Student: The target is a bacterial YdhG-like domain-containing protein, with this sequence: MGAGRVGSFDDLMREVESSNVVSVARNLREVILEGLPGAVEVVRLGEGAASYGVGPKKMSDCHVYVMPHAHYVNLGFYFGARLPDPYGMLEGSGKRLRHIKVRSVVVARSKPVKALIAAGLEERRLALGFTSPG

The starting binder is an antibody Fv: VH: QVQLQQPGAELVKPGASVKLSCKASGYTFTSYAMHWVKQRPGRGLEWIGRIIPKKDDTKYNEKFKSKATLTVDKPSSTAYMQLSSLTSEDSAVYYCARGNNVDPYDLDYWGQGTTVTVSS VL: QAVVTQESALTTSPGETVTLTCRSSTGINSWVDTVNWVQEKPDHLFTGLIGGTSNRMPGVPARFSGSLIGNKAALTITGAQTEDEAIYFCALDKTGDLVFGGGTKLTVL

In silico complex, binder last:
């Protein structure tokens, strides 16, 4: 329902008014790509989000998305309900989807954020039958 | 000013339980994780666990799962740790320590500690 | 599970640069692991210094810095002062399980 328009991450950033939110979003993207250098990025301009995964299919291949808002970035986990939450940071009450609100670059690059991204990727690899070399 | 107030000492008998308190002030209590740490002479520090007061969410070091129970009282901004079935191995100084607002496991402010002595 | 190892003691002089190290038996994965540094002064006075391996906590003097070098974490004091004489603990966060090192007694002569 809002998945028709695809663009670049820079296209998504042009829709964001706050320079802080742009900086947070770009840093989250860098962290995601550090965790999976070959990640497939799909920028869904109609949804206002960029998704990342081992493939392009949102509800099967993607572990995480970046969705800027006016004053923060939602870092979302498509299967967040299945993830360990050792730092108690996940929000949301839906069947699968969880998110955290990221307001600063320091938090975007913090270990709790990196740990959740890694957990999300590991969950997807296991669900899709991939193995992690360690 | 952030402060974590703990009683100085508790003298308890083997087999009993004790409930240690940590009264927080100078910040929004529900916005920060609270950790508990054990120190025995010559043995360094051991992490017991932490509680996220907003969610009443606890996580424990596996070694302490059957020993410690962490709770909070939000209206009084007080964290508690109950230690059960006390033995001489439980004689130690126990600290509460606050996680910061970047990473709940970055411990910025510490209480002065409560010395628990288990003696018959 | 992890065993975290620190030097037991180090000696430095005022104005010198000293580096304390922290090593984990399971290694330190720079992506999902971090090391905290805390200072203990007499009468059980603990103060957090460094979080997230390299982030100085508010109010901590600029002479304290944290880093990760290879598979070791380091606390560097650039221009040590006499009030820096203390015991320094590192704490390794392994995905929500915190493991302390044995502590380094720093003497400043």
């Amino acid at each position: 329902m809002g998945a028709g328009r695809v663009g670049s991450f820079d296209d998504l950033m042009r829709e964001v008014e706050s320079s802080n939110v742009v900086s947070v979003a770009r840093n989250l993207r860098e962290v995601i790509l550090e965790g999976l250098p070959g990640a497939v990025e799909v920028v869904r301009l109609g949804e206002g989000a960029a998704s990342y995964g081992v493939g392009p299919k949102k509800m099967s291949d993607c572990h995480v998305y970046v969705m800027p808002h006016a004053h923060y970035v939602n870092l979302g986990f498509y299967f967040g309900a299945r993830l360990p939450d050792p730092y108690g940071m996940l929000e949301g009450s839906g069947k699968r989807l969880r998110h955290i609100k990221v307001r600063s670059v320091v938090v975007a690059r913090s270990k709790p954020v990196k740990a959740l991204i890694a957990a999300g990727l590991e969950e997807r690899r296991l669900a899709l039958g991939f193995t992690s070399p360690g | 000013q952030v402060q974590l107030q703990q009683p100085g000492a508790e003298l308890v008998k083997p087999g009993a339980s004790v409930k240690l308190s940590c009264k927080a002030s100078g910040y929004t209590f529900t916005s920060y994780a609270m950790h508990w740490v054990k120190q025995r002479p010559g043995r360094g520090l051991e992490w017991i666990g932490r509680i996220i007061p907003k969610k009443d969410d606890t996580k424990y070091n596996e070694k302490f799962k059957s020993k410690a129970t962490l709770t909070v009282d939000k209206p009084s901004s007080t964290a508690y740790m109950q230690l059960s079935s006390l033995t001489s191995e439980d004689s130690a100084v126990y600290y509460c320590a606050r996680g910061n607002n970047v990473d709940p496991y970055d411990l910025d402010y510490w209480g002065q500690g409560t010395t628990v002595t288990v003696s018959s | 599970q992890a065993v975290v190892t620190q030097e037991s003691a180090l000696t430095t002089s005022p104005g010198e640069t000293v580096t304390l190290t922290c090593r984990s038996s399971t290694g330190i994965n720079s992506w999902v692991d971090t090391v905290n540094w805390v200072q203990e002064k007499p009468d059980h006075l603990f103060t957090g210094l460094i979080g997230g391996t390299s982030n100085r906590m508010p109010g901590v003097p600029a002479r304290f810095s944290g880093s990760l070098i290879g598979n070791k974490a380091a606390l560097t004091i650039t221009g040590a002062q006499t009030e820096d004489e203390a015991i320094y603990f590192c704490a390794l966060d392994k995905t929500g399980d915190l493991v302390f090192g044995g502590g380094t007694k720093l003497t400043v002569l």

Where do they meet?

Tutor: At target loop residues Asp85 to Leu90 and Ser110, and on nearby helices, which contribute Val31, Glu34, Gly35, Val106, Val107, Lys111, Pro112, Lys114, Ala115 and Ala118. Antibody residues are numbered sequentially along each chain. All the structures and binding effects here are computed, not measured. Each round compares one substitution with the baseline, the best design so far.

Student: What does light-chain Val32 to Thr do, in CDR-L1?

Tutor: Computed binding is essentially unchanged. Valine only grazes target Lys111, Ala115 and Ala118, and the similarly sized threonine grazes just Lys111. Such marginal contacts seem to count for little, and the starting design remains the baseline.

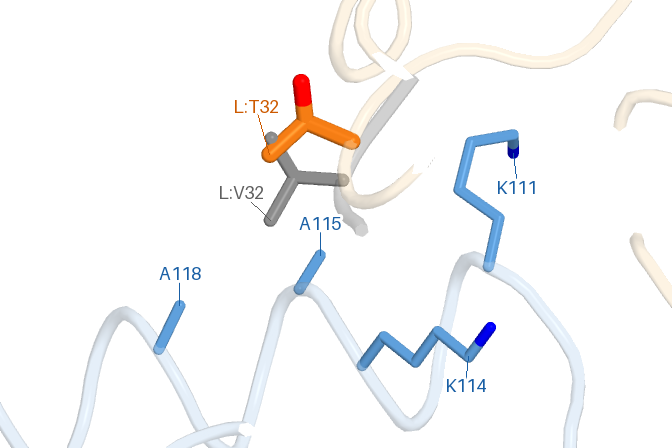
Light-chain Val32 to Thr, with the old side chain gray, the new one orange, and target Lys111, Lys114, Ala115 and Ala118 blue. Here and below, any dashes link polar atoms that lie close in one sampled model; some don't hold up in repeat predictions, and the text doesn't count them.

Student: And heavy-chain Val102 to Pro, in CDR-H3?

Tutor: That is predicted to boost binding. Valine rests against target Val106, while proline also reaches Val107 and Ser110. Its compact ring probably suits this largely nonpolar patch and may steady the loop. Around target Lys111, light-chain Thr34 gains a hydrogen bond and light-chain Asp93 loses some packing. Pro102 joins the baseline.

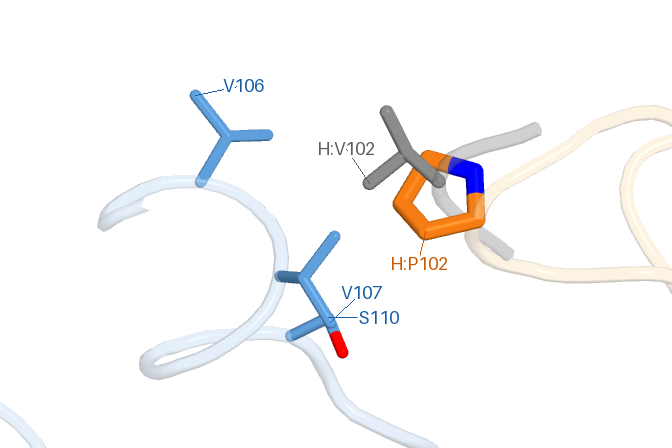
Heavy-chain Val102 to Pro, with target Val106, Val107 and Ser110.

Student: What about light-chain Trp31 to Gln, in CDR-L1?

Tutor: Computed binding goes down. Tryptophan spreads across target Val31, Glu34, Gly35, Lys114 and Ala118, whereas glutamine holds no lasting contact. A broad ring can lie over glycine and the carbon stretches of charged side chains, which a slim polar group apparently cannot match. Trp31 stays.

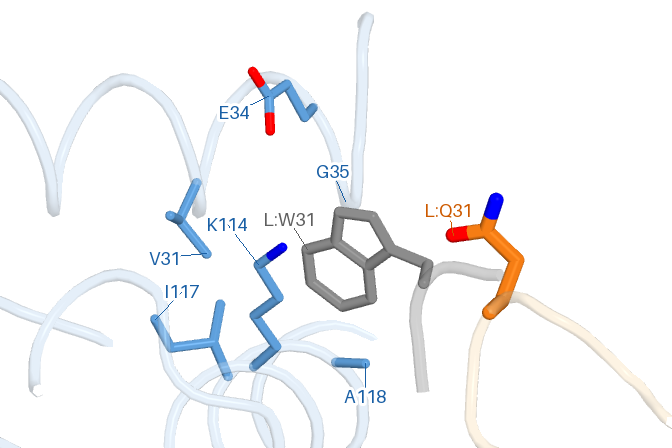
Light-chain Trp31 to Gln, with target Val31, Glu34, Gly35, Lys114, Ile117 and Ala118.

Student: How does heavy-chain Pro104 to Glu fare, in CDR-H3?

Tutor: It is expected to reduce affinity sharply. Proline sits against target Tyr87, and glutamate makes no stable contact. Neighboring heavy-chain Asp103 picks up packing with target Tyr87 and Lys111, but that does not compensate. A negative charge seems a poor replacement for a nonpolar surface beside this aromatic ring, so proline is kept.

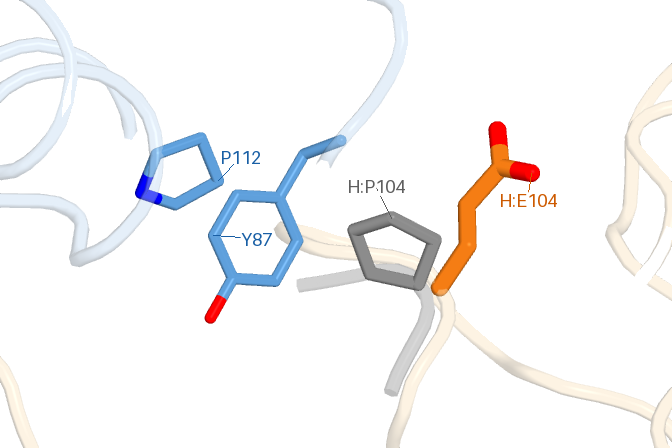
Heavy-chain Pro104 to Glu, with target Tyr87 and Pro112.

Student: What happens with heavy-chain Lys55 to Phe, in CDR-H2?

Tutor: The substitution is computed to be unfavorable. Lysine forms a salt bridge with target Asp85 and hydrogen bonds to the backbone of Gly88 and Leu90. Phenylalanine leans on target Gly88 and Glu91 but has no hydrogen to donate to those backbone oxygens. Packing seems a poor trade for the polar bonds, and lysine remains.

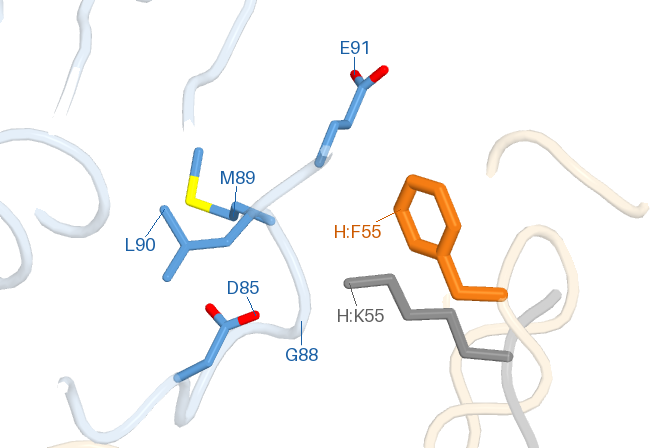
Heavy-chain Lys55 to Phe, with target Asp85, Gly88, Leu90 and Glu91.

Student: And heavy-chain Asp103 to Val, in CDR-H3?

Tutor: Computed binding goes down steeply. Aspartate pairs with target Lys111 and nestles against Pro112, while valine merely brushes Pro112. Light-chain Asp93 also loses its salt bridge to that lysine, and light-chain Thr34 its hydrogen bond. The backbones of light-chain Ser30 and Asp33 bond to it instead. Removing one polar partner appears to disrupt the whole arrangement around Lys111, so Asp103 stays.

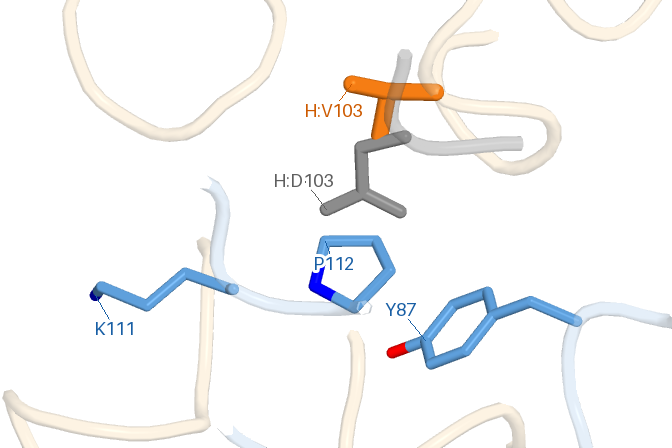
Heavy-chain Asp103 to Val, with target Tyr87, Lys111 and Pro112.

Student: What does light-chain Gly96 to Lys do, in CDR-L3?

Tutor: It is predicted to diminish binding greatly. Glycine's backbone hydrogen bonds to target Tyr87. With lysine, the complex cannot be modelled reliably, so its contacts are unknown. There may be no room for a long side chain, or the loop may need a backbone shape that glycine adopts easily. Glycine is retained.

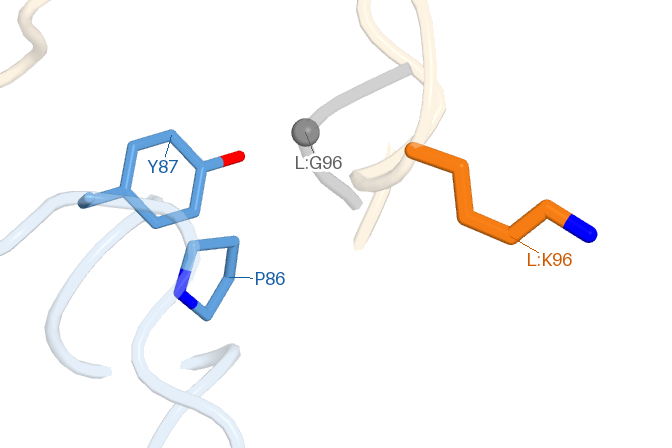
Light-chain Gly96 to Lys, with target Pro86 and Tyr87.

Student: How about heavy-chain Ile52 to Phe, in CDR-H2?

Tutor: That is expected to reduce affinity. Isoleucine just skims target Tyr87 and Gly88. Phenylalanine presses against both, but heavy-chain Lys55 loses its hydrogen bond to the Gly88 backbone. The larger ring may crowd its neighbor, costing more than the added packing gains. The baseline keeps isoleucine.

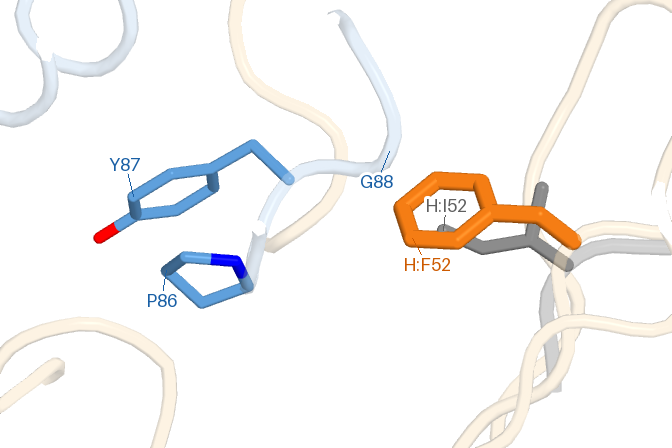
Heavy-chain Ile52 to Phe, with target Pro86, Tyr87 and Gly88.

Student: And heavy-chain Arg50 to Trp, in the same loop?

Tutor: It is computed to be strongly unfavorable. Arginine donates a hydrogen bond to the backbone of target Pro86, and the tryptophan variant yields no trustworthy arrangement of the complex. A bulky, rigid ring plausibly cannot reach that oxygen as flexible arginine does, though this is only an inference. Arg50 stays.

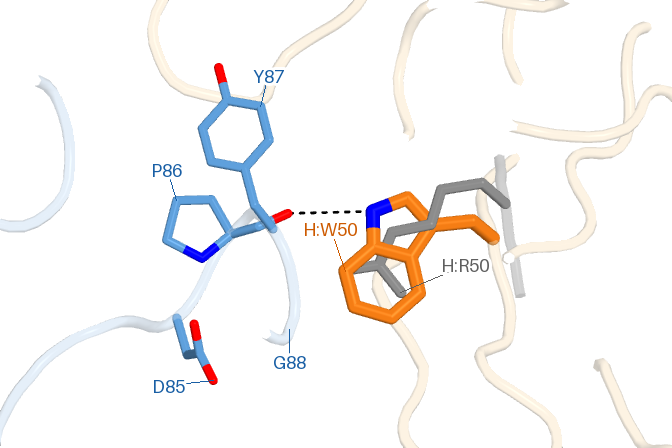
Heavy-chain Arg50 to Trp, with target Asp85, Pro86, Tyr87 and Gly88.

Student: What about heavy-chain Lys55 to Ser?

Tutor: Computed binding goes down. Lysine's bonds to target Asp85, Gly88 and Leu90 vanish, and serine finds no consistent partner. Taken with phenylalanine, this suggests that neither bulk nor polarity alone suffices: the position seems to need a long reach and a positively charged tip. Lysine is kept.

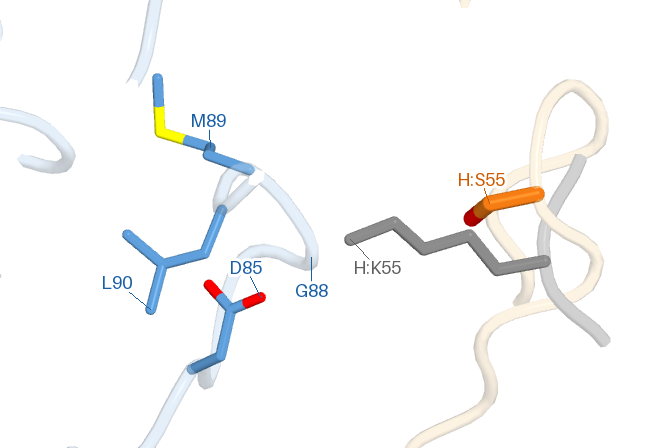
Heavy-chain Lys55 to Ser, with target Asp85, Gly88, Met89 and Leu90.

Student: How does light-chain Thr34 to Asp turn out, in CDR-L1?

Tutor: It is predicted to diminish binding. Threonine touches target Lys111 and hydrogen bonds to it. Aspartate still touches it but forms neither that bond nor a salt bridge. With heavy-chain Asp103 and light-chain Asp93 already serving the lysine, another unpaired negative charge may be repelled. Threonine remains.

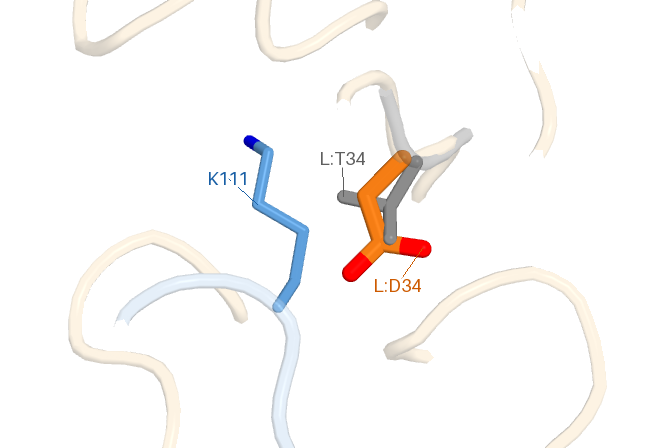
Light-chain Thr34 to Asp, with target Lys111.

Student: And heavy-chain Pro102 to His?

Tutor: The substitution is computed to be unfavorable. Proline covers target Val106, Val107 and Ser110, whereas histidine, like the original valine, meets only Val106. The light-chain changes around target Lys111 that came with proline are also reversed. Proline's particular shape seems to matter more than size, and it stays.

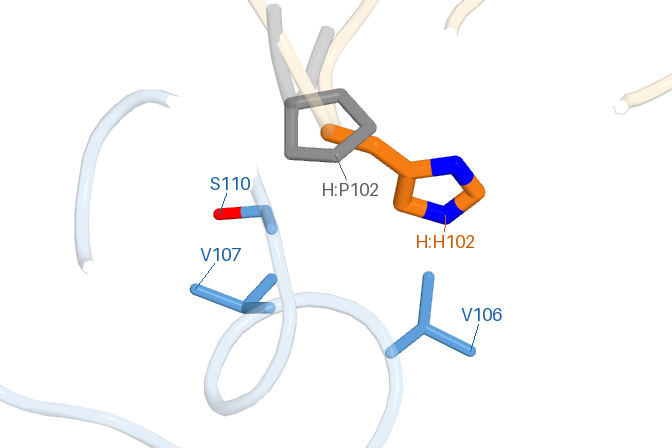
Heavy-chain Pro102 to His, with target Val106, Val107 and Ser110.

Student: What does light-chain Met57 to Phe do, in CDR-L2?

Tutor: It is expected to enhance affinity. Neither residue makes sustained contact with the target, so the contacts do not explain the gain. An indirect effect within the antibody is possible. Phe57 enters the baseline.

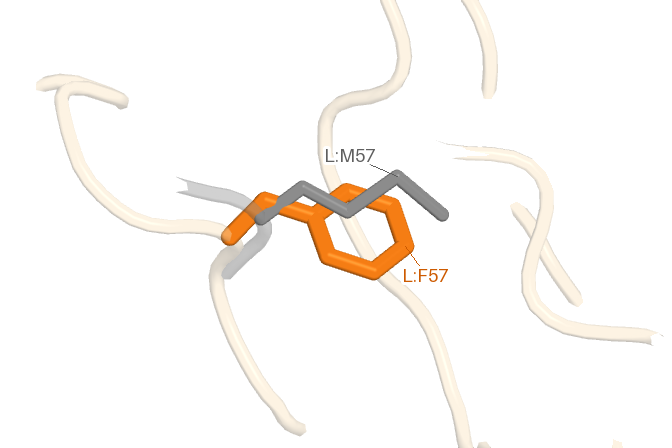
Light-chain Met57 to Phe, with no target residue close enough to draw.

Student: What about light-chain Asp33 to Glu, in CDR-L1?

Tutor: Computed binding goes up. Glutamate keeps the charge and adds one carbon, yet both residues only graze target Lys111, and light-chain Trp31 even loses its contact with target Ala118. The interface offers no clear reason for the improvement. Glu33 is carried forward.

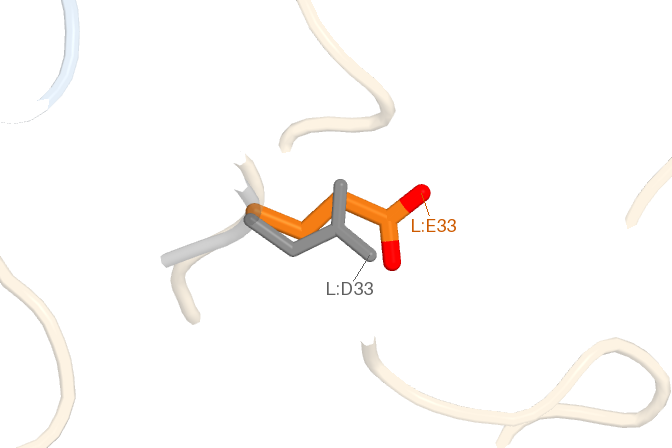
Light-chain Asp33 to Glu, with no target residue near enough to show.

Student: And light-chain Thr34 to Ser?

Tutor: Predicted binding holds about level. Serine still lies against target Lys111 but lacks threonine's hydrogen bond. That bond therefore looks dispensable, and aspartate's earlier penalty more likely reflects its charge than the missing bond. The baseline keeps threonine.

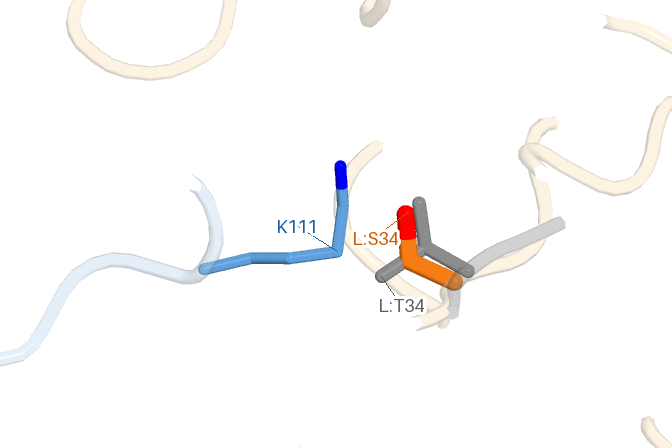
Light-chain Thr34 to Ser, with target Lys111.

Student: How does heavy-chain Pro104 to Met fare?

Tutor: It is computed to be roughly neutral. Methionine rests against target Tyr87 as proline does. Heavy-chain Asp103 swaps its salt bridge with target Lys111 for packing and a hydrogen bond to that residue's backbone. Set beside glutamate, this suggests that nonpolar contact with Tyr87 matters more than proline's ring. Proline stays in the baseline.

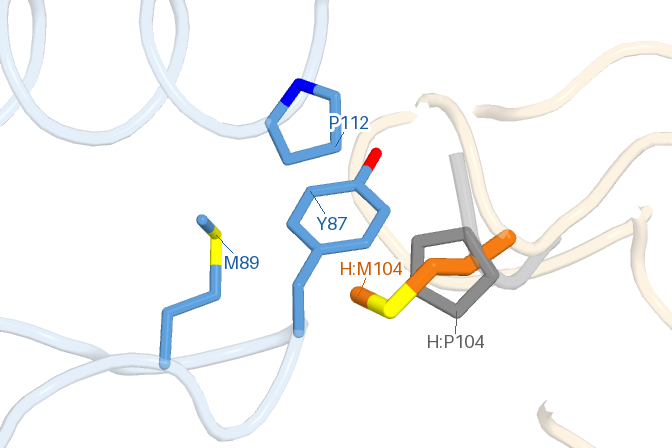
Heavy-chain Pro104 to Met, with target Tyr87, Met89 and Pro112.

Student: Which design is best overall?

Tutor: The one combining heavy-chain Val102 to Pro, light-chain Met57 to Phe and light-chain Asp33 to Glu. It is predicted to bind far better than the starting design, and its interface is modelled with confidence. Its sequence is: VH: QVQLQQPGAELVKPGASVKLSCKASGYTFTSYAMHWVKQRPGRGLEWIGRIIPKKDDTKYNEKFKSKATLTVDKPSSTAYMQLSSLTSEDSAVYYCARGNNPDPYDLDYWGQGTTVTVSS VL: QAVVTQESALTTSPGETVTLTCRSSTGINSWVETVNWVQEKPDHLFTGLIGGTSNRFPGVPARFSGSLIGNKAALTITGAQTEDEAIYFCALDKTGDLVFGGGTKLTVL

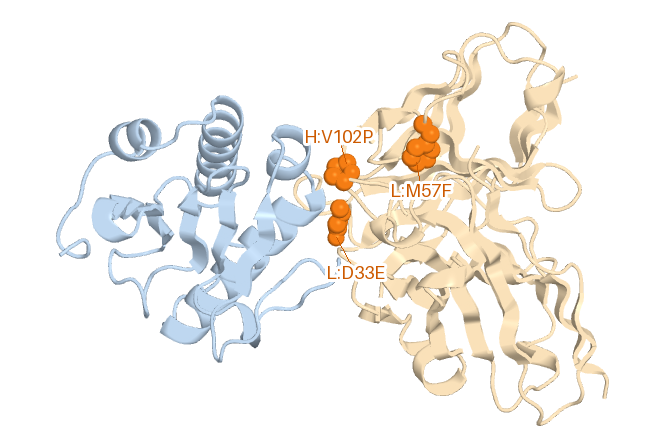
The final complex, with the target pale blue, the binder pale orange, and side chains that differ from the start as orange spheres.

Student: So what does this target want from a binder?

Tutor: Along the target loop, the predictions favor long, positively charged hydrogen-bond donors: heavy-chain Arg50 for the Pro86 backbone, and heavy-chain Lys55 for the Gly88 and Leu90 backbone, although its salt bridge to Asp85 is absent from the final model. Target Tyr87 is best surrounded by heavy-chain Tyr105, a nonpolar proline or methionine at heavy-chain 104, and hydrogen bonds from light-chain Asp93 and Gly96.

For target Lys111, they favor two acidic partners, heavy-chain Asp103 and light-chain Asp93, with a small neutral threonine or serine at light-chain 34. Compact heavy-chain Pro102 suits target Val106, Val107 and Ser110, and broad light-chain Trp31 suits the helical surface around target Gly35. Light-chain Phe57 and Glu33 are also favored, for reasons the contacts leave open.

The predictions argue against bulky rings at heavy-chain 50, 52 and 55, histidine at heavy-chain 102, and lysine at light-chain 96. They also disfavor adding negative charge at heavy-chain 104 or light-chain 34, putting valine in place of heavy-chain Asp103, and shrinking heavy-chain Lys55 or light-chain Trp31.